A tryptophan in a loop, flanked by a glycine and an aspartate, marks this site on an SMI1/KNR4 family protein from Pseudomonadota. The binder is a nanobody, numbered sequentially along its chain, as is the target. All structures and binding effects here are model predictions, not experimental findings.

Target sequence: MARDQTIYLLEKMKNRNSRDPNHGTQILGASEPLLEISTFADSFVRPLSPMLRSRFQFCGSWKNARLSQNWLSLTEIRDAKNNETLSKWVALRTENSYDNDPPGCVAAENCAVFSYNPYEPEETYLVWEDGKEEPLVWEYFGWDYLRFENLNHYLEYIVGDRTVDDSGRIQAEP

Starting nanobody: QVQLQESGGGLVQPGGSLRLSCAASGTRKMRFSMGWYRQAPGKERELVASIGRKRKTFYAESVEGRFTISRDNVKNTLYLQMNSLKPEDTAMYYCRDYLFISWGQGTQVTVSS

Predicted starting complex, target first:
């Protein structure tokens, strides 16, 4: 069995955050005995992909996982409509989605919220494409985003093992 | 080495105005969302305003209508115009480049009689 690269990257991320004096205090909740993730379609859930299984086995909620962004537990994702601030950001993002941008311009059964910043419009969405087990990761910072092929690519970027090429990775190129 | 540098802070009376600037050094271009944050003594750093590369904006409720964020992509500079200043606006103000996860050194704004 191959070594679990996702767990390795999550541990690296946690350790780097702990050593950064400018990073907020992390709070990790217990993992949940759940094997599915809720999408924006009320009656449609998706099985956890291998990388997502590892992410949600590592911990449930994770406050300040990425700077001020809170990574949601599976229960929090299921109950996202009850989160006033998250709902506000999702609505703002939906109103300003165009082309193929989540969440407003992708089918609800193909999209889930992954994380959000409780203080400003920063959110991360998972987007499933036909024929791919691992969803894309779309990280929004205000009015701009970065897009990653899967969770491991996103984690590699977070921990500094993958660089972002402005010309090739930034959605809003003219 | 130094990527972002804030300026324009100072001491001002309530009701006054200040204009903060944030310049990127070297050959770095402002190609992504940027933001102004502030941190008062004993408090966590909080967002004041942010602006996308296409100049869409977001403001914290406490400053909306009083503060204006803007950017000059030719001069590679971010601005914060602060009007109708209140004592509650007293803080160290920082700019942030969201793409490179970098912060400036900060500029102090003090609003008191």

Each candidate is compared with the parent sequence, the best design so far.

## Candidate 1

Q: In CDR1, Ser33 hydrogen-bonds to the target's Asp144 and Phe141 backbone. What does Ser33Thr do?

A: Predicted binding is improved, and Thr33 is carried forward. It keeps those bonds and packs against Phe141, probably through its added methyl group. The binder's Thr57 also gains a backbone hydrogen bond to the target's Trp143.

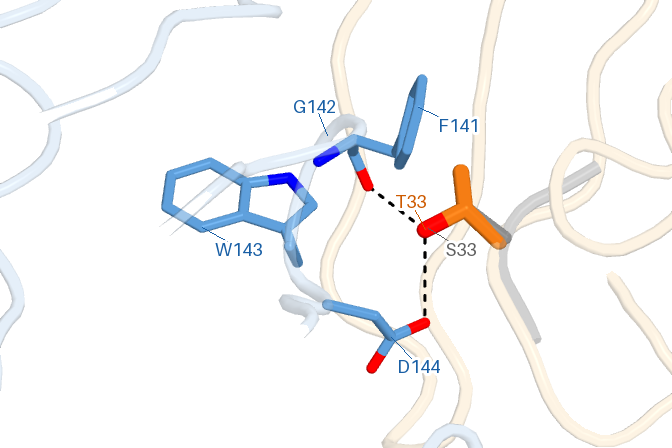
Ser33Thr near Phe141 and Asp144, with the old side chain gray, the new one orange and target residues blue. In every panel, a dashed line is a polar contact in that particular model; some don't hold up in repeat predictions, and the text doesn't count them.

## Candidate 2

Q: In CDR3, Tyr98 hydrogen-bonds to the target's Glu120 and touches Glu122 and Phe141, while Leu99 meets Leu146 and Val164. How does Tyr98Ser/Leu99Asn fare?

A: It is strongly disfavored by the calculation, which finds no reliable binding position. Smaller or more polar side chains probably sacrifice nonpolar packing, though neither mutation can be blamed separately.

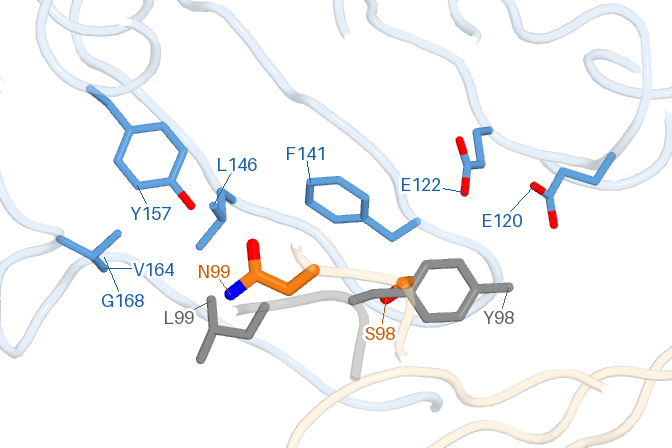
Tyr98Ser/Leu99Asn with target Glu120, Phe141, Leu146 and Val164.

## Candidate 3

Q: What if Tyr98Arg alone replaces the ring lying against the target's Glu122 and Phe141?

A: Predicted affinity falls. Arg98 forms salt bridges with the target's Glu122 and Glu139 but sits near its positive Arg66. The Glu120 hydrogen bond disappears, as does the salt bridge from the binder's Arg96 to Glu122. These costs may outweigh the gains in this parent.

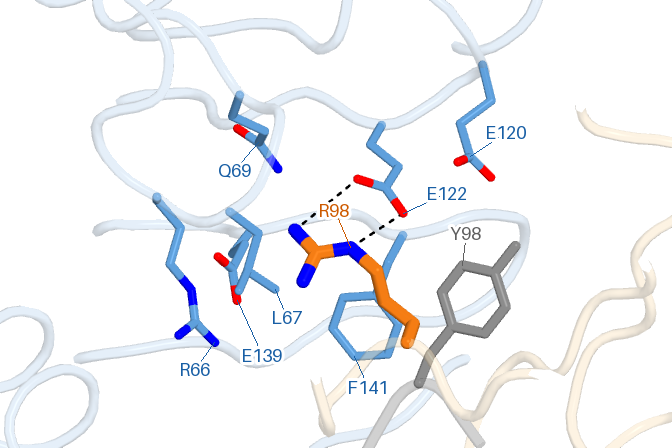
Tyr98Arg among target Arg66, Glu122, Glu139 and Phe141.

## Candidate 4

Q: Tyr98 still touches the target's Phe141, and Leu99 its Leu146 and Val164. What about Tyr98Gln/Leu99Ile?

A: The pair comes out far behind in the prediction. Gln98 hydrogen-bonds to Glu120 and the Gly142 backbone, but Ile99 shifts to Phe141, and the binder's Thr33 loses its packing there. This rearrangement suggests a poorer overall fit.

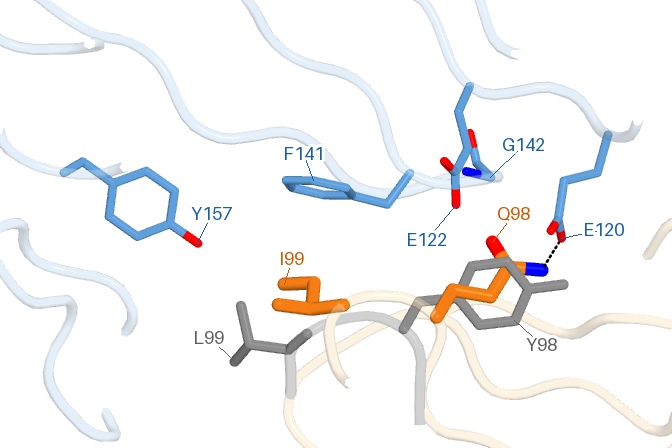
Tyr98Gln/Leu99Ile near target Glu120, Phe141 and Gly142, with the old binder overlaid on the new pose.

## Candidate 5

Q: Phe32 in CDR1 rests against the target's Phe141, Asp144, Tyr145 and Leu146. What follows from Phe32Met?

A: The calculation favors it, and Met32 joins the parent sequence. It retains only the Phe141 and Asp144 contacts, but the binder's Lys29, Tyr98 and Phe100 gain contacts with Asp166, Glu120 and Asp165, respectively. A flexible side chain may let the surrounding loops settle better.

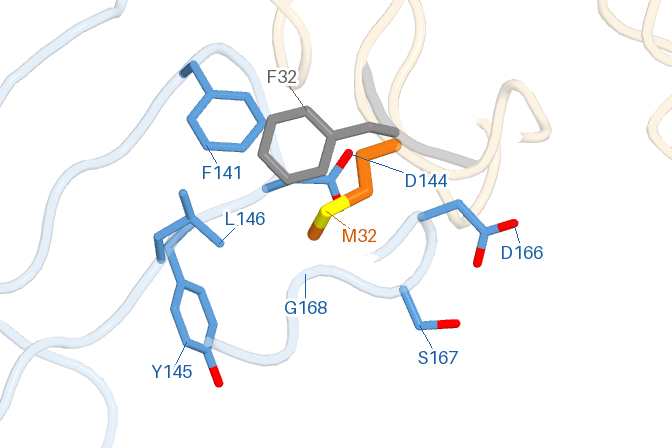
Phe32Met with target Phe141, Asp144, Tyr145 and Leu146.

## Candidate 6

Q: Tyr98 now packs against the target's Glu120, Glu122 and Phe141, and Ile101 in CDR3 touches Leu67. How does Tyr98Arg/Ile101Asn compare?

A: Predicted affinity rises, and both mutations are kept. Arg98 again bridges to Glu122 and Glu139 near Arg66, while the binder's Arg96 loses its bridge. Arg98 and Asn101 both touch Leu67. Since arginine alone was disfavored earlier, the gain may depend on Asn101, Met32 or both.

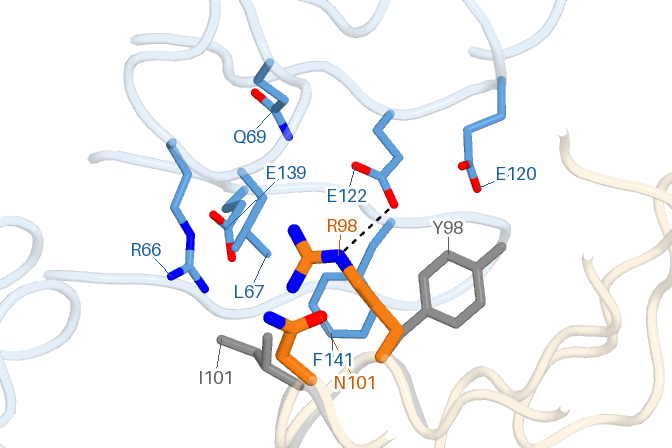
Tyr98Arg/Ile101Asn with target Arg66, Leu67, Glu122 and Glu139.

## Candidate 7

Q: In CDR2, Arg53 hydrogen-bonds to the target's Asp144 and Ser167, and the Thr57 backbone to Trp143. What does Arg53Lys/Thr57Ala change?

A: Predicted binding is essentially unchanged, so the parent stays. The Ser167 bond goes, but both positions keep their backbone bonds, which probably depend little on these side chains.

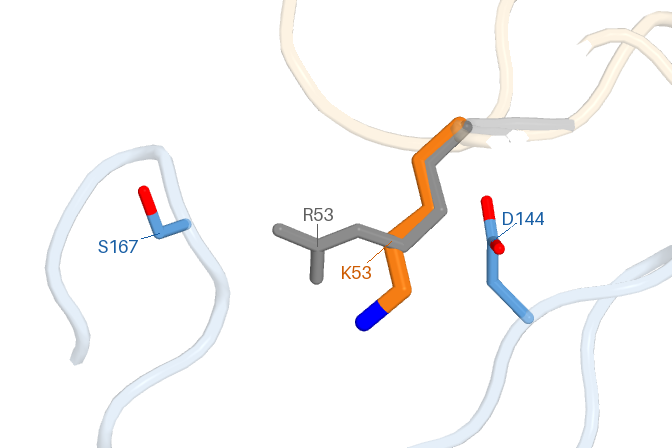
Arg53Lys beside target Asp144 and Ser167.

## Candidate 8

Q: Thr57 bonds to the target's Trp143, and Phe58 in CDR2 lies against Trp89 and Pro121. What about Thr57Ala/Phe58Tyr?

A: The prediction is about level, and neither mutation is kept. Ala57 preserves the backbone bond and Tyr58 the ring packing, so the added hydroxyl seems to offer little.

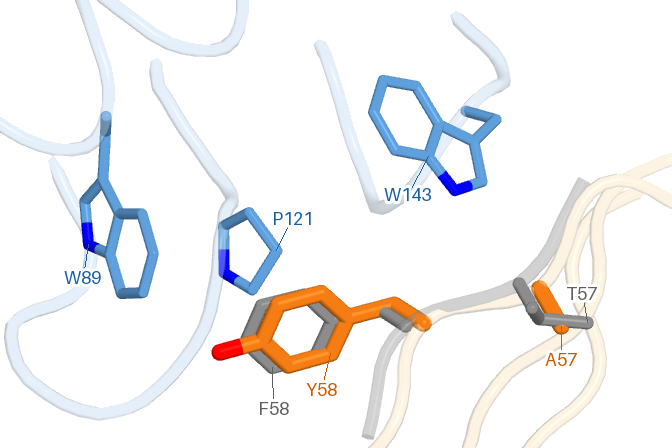
Thr57Ala/Phe58Tyr with target Trp89, Pro121 and Trp143.

## Candidate 9

Q: Arg28 in CDR1 hydrogen-bonds to the backbone of the target's Val164. How does Arg28Tyr fare?

A: Predicted affinity holds roughly steady, and the parent stays. Tyr28 finds no lasting partner, and the binder's Lys29 and Leu99 also lose contacts, suggesting some slack at this edge of the interface.

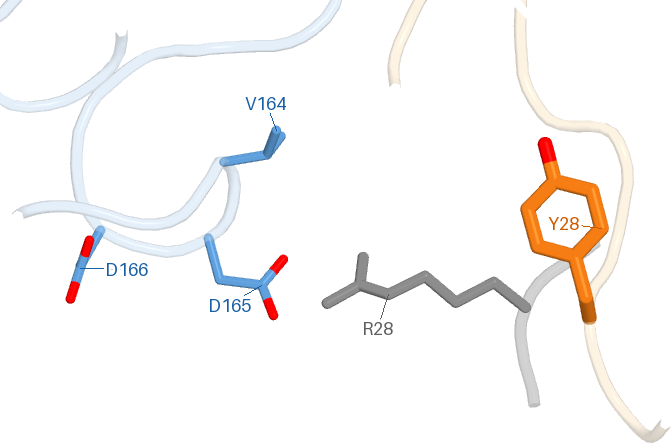
Arg28Tyr near target Val164, Asp165 and Asp166.

## Candidate 10

Q: Thr57 meets the target's Trp143 through its backbone. What does Thr57Asp do?

A: Predicted binding is reduced. The backbone bond survives and the binder's Arg53 even gains a salt bridge to Asp144, so the contacts do not explain the drop. Negative charge may simply suit this acidic site poorly.

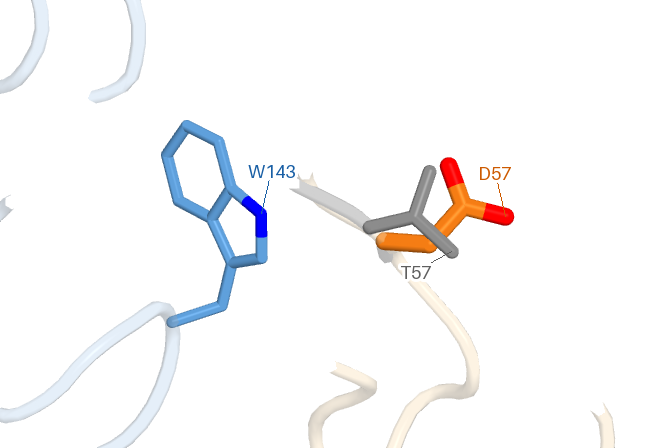
Thr57Asp beside target Trp143.

## Candidate 11

Q: What if Arg28Ile replaces the arginine that bonds to the target's Val164?

A: The calculation shows no clear preference, leaving the parent in place. Like tyrosine, isoleucine makes no persistent target contact, so the Val164 bond appears dispensable.

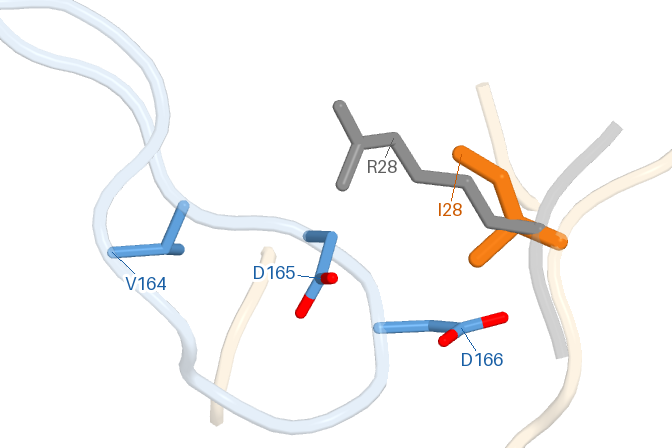
Arg28Ile near target Val164, Asp165 and Asp166.

## Candidate 12

Q: Arg98 pairs with the target's Glu122 and Glu139 and lies close to Arg66. What follows from Arg98Glu?

A: Predicted affinity falls sharply. Glu98 loses the salt bridges and packing, and faces the target's Glu120 and Glu122. Repulsion is the likely cause, and the restored bridge from the binder's Arg96 to Glu122 does not make up for it.

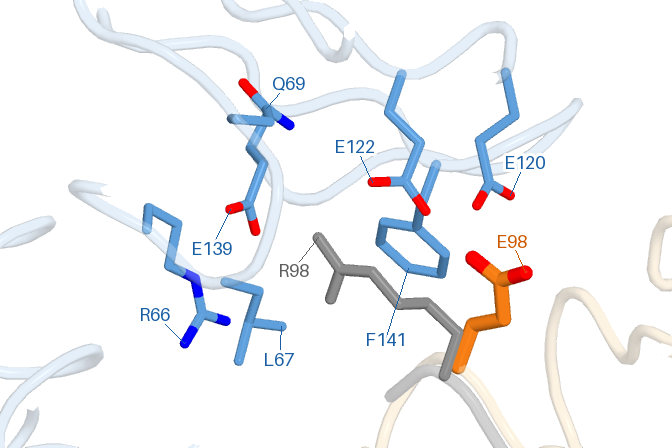
Arg98Glu among target Arg66, Glu120, Glu122 and Glu139.

## Candidate 13

Q: Lys56 in CDR2 hydrogen-bonds to the target's Asn96 and touches Trp143, while Phe58 meets Trp89 and Pro121. How does Lys56Ser/Phe58Met compare?

A: It comes out behind in the prediction. Ser56 still touches Trp143 but loses Asn96, and Met58 keeps Pro121 while trading Trp89 for Gly142 and Trp143. Either loss could be responsible.

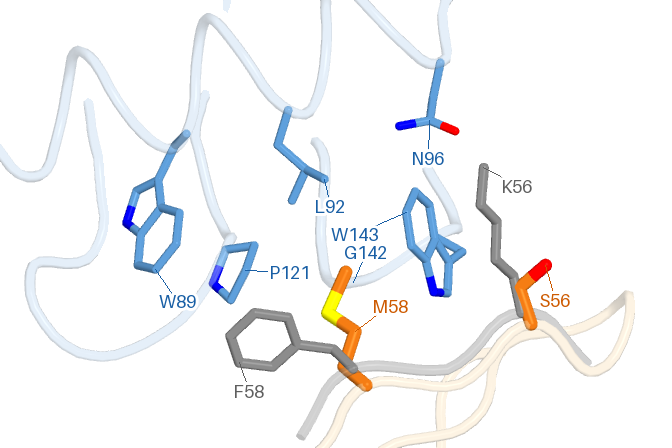
Lys56Ser/Phe58Met with target Trp89, Asn96, Pro121 and Trp143.

## Candidate 14

Q: With Thr57 bonded to the target's Trp143 and Phe58 against Trp89 and Pro121, what does Thr57Ile/Phe58Tyr do?

A: It is disfavored by the calculation, although those contacts persist. Tyr58 was tolerated alongside Ala57, which points to the bulkier isoleucine, but the contacts do not show why.

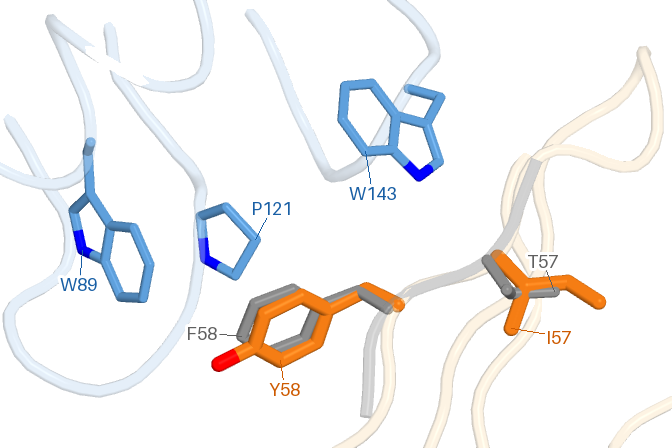
Thr57Ile/Phe58Tyr with target Trp89, Pro121 and Trp143.

## Candidate 15

Q: Thr33 packs against the target's Phe141 and hydrogen-bonds to its backbone and to Asp144. What about Thr33Ile?

A: Predicted binding is greatly reduced, with no dependable placement on the target. Isoleucine is larger and lacks the hydroxyl shared by serine and threonine, so lost hydrogen bonds and crowding are both plausible causes.

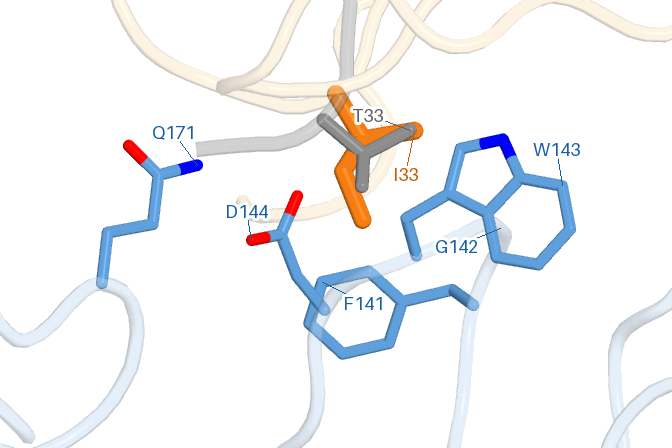
Thr33Ile beside target Phe141, Gly142, Trp143 and Asp144.

## What the target wants

The best design is candidate 6, carrying Phe32Met/Ser33Thr/Tyr98Arg/Ile101Asn. It comes out far ahead of the start in the prediction, with a confidently modelled interface.

Final nanobody: QVQLQESGGGLVQPGGSLRLSCAASGTRKMRMTMGWYRQAPGKERELVASIGRKRKTFYAESVEGRFTISRDNVKNTLYLQMNSLKPEDTAMYYCRDRLFNSWGQGTQVTVSS

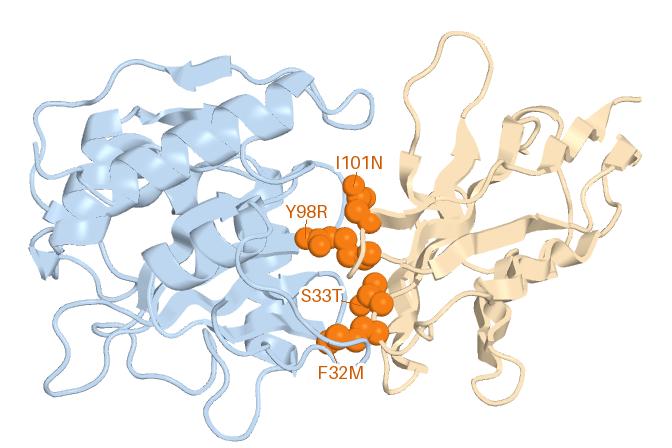
The final complex, with the target pale blue, the binder pale orange and side chains that differ from the start as orange spheres.

The predictions favor a small hydroxyl-bearing residue at binder position 33, with threonine the best tried, and flexible methionine at 32, both facing the target's Phe141 and Asp144. At 98 they favor arginine toward Glu122 and Glu139, though only in the company of Met32 and Asn101. They also support keeping Leu99 against Leu146 and Val164, Lys56 by Asn96 and Trp143, and an aromatic ring at 58 against Trp89, although these were only changed in pairs.

Binder position 28 looks permissive, and lysine at 53 and alanine at 57 appear tolerated. The calculations argue against isoleucine at 33 or 57, negative charge at 57 or 98, and giving up the nonpolar packing of positions 98 and 99 together.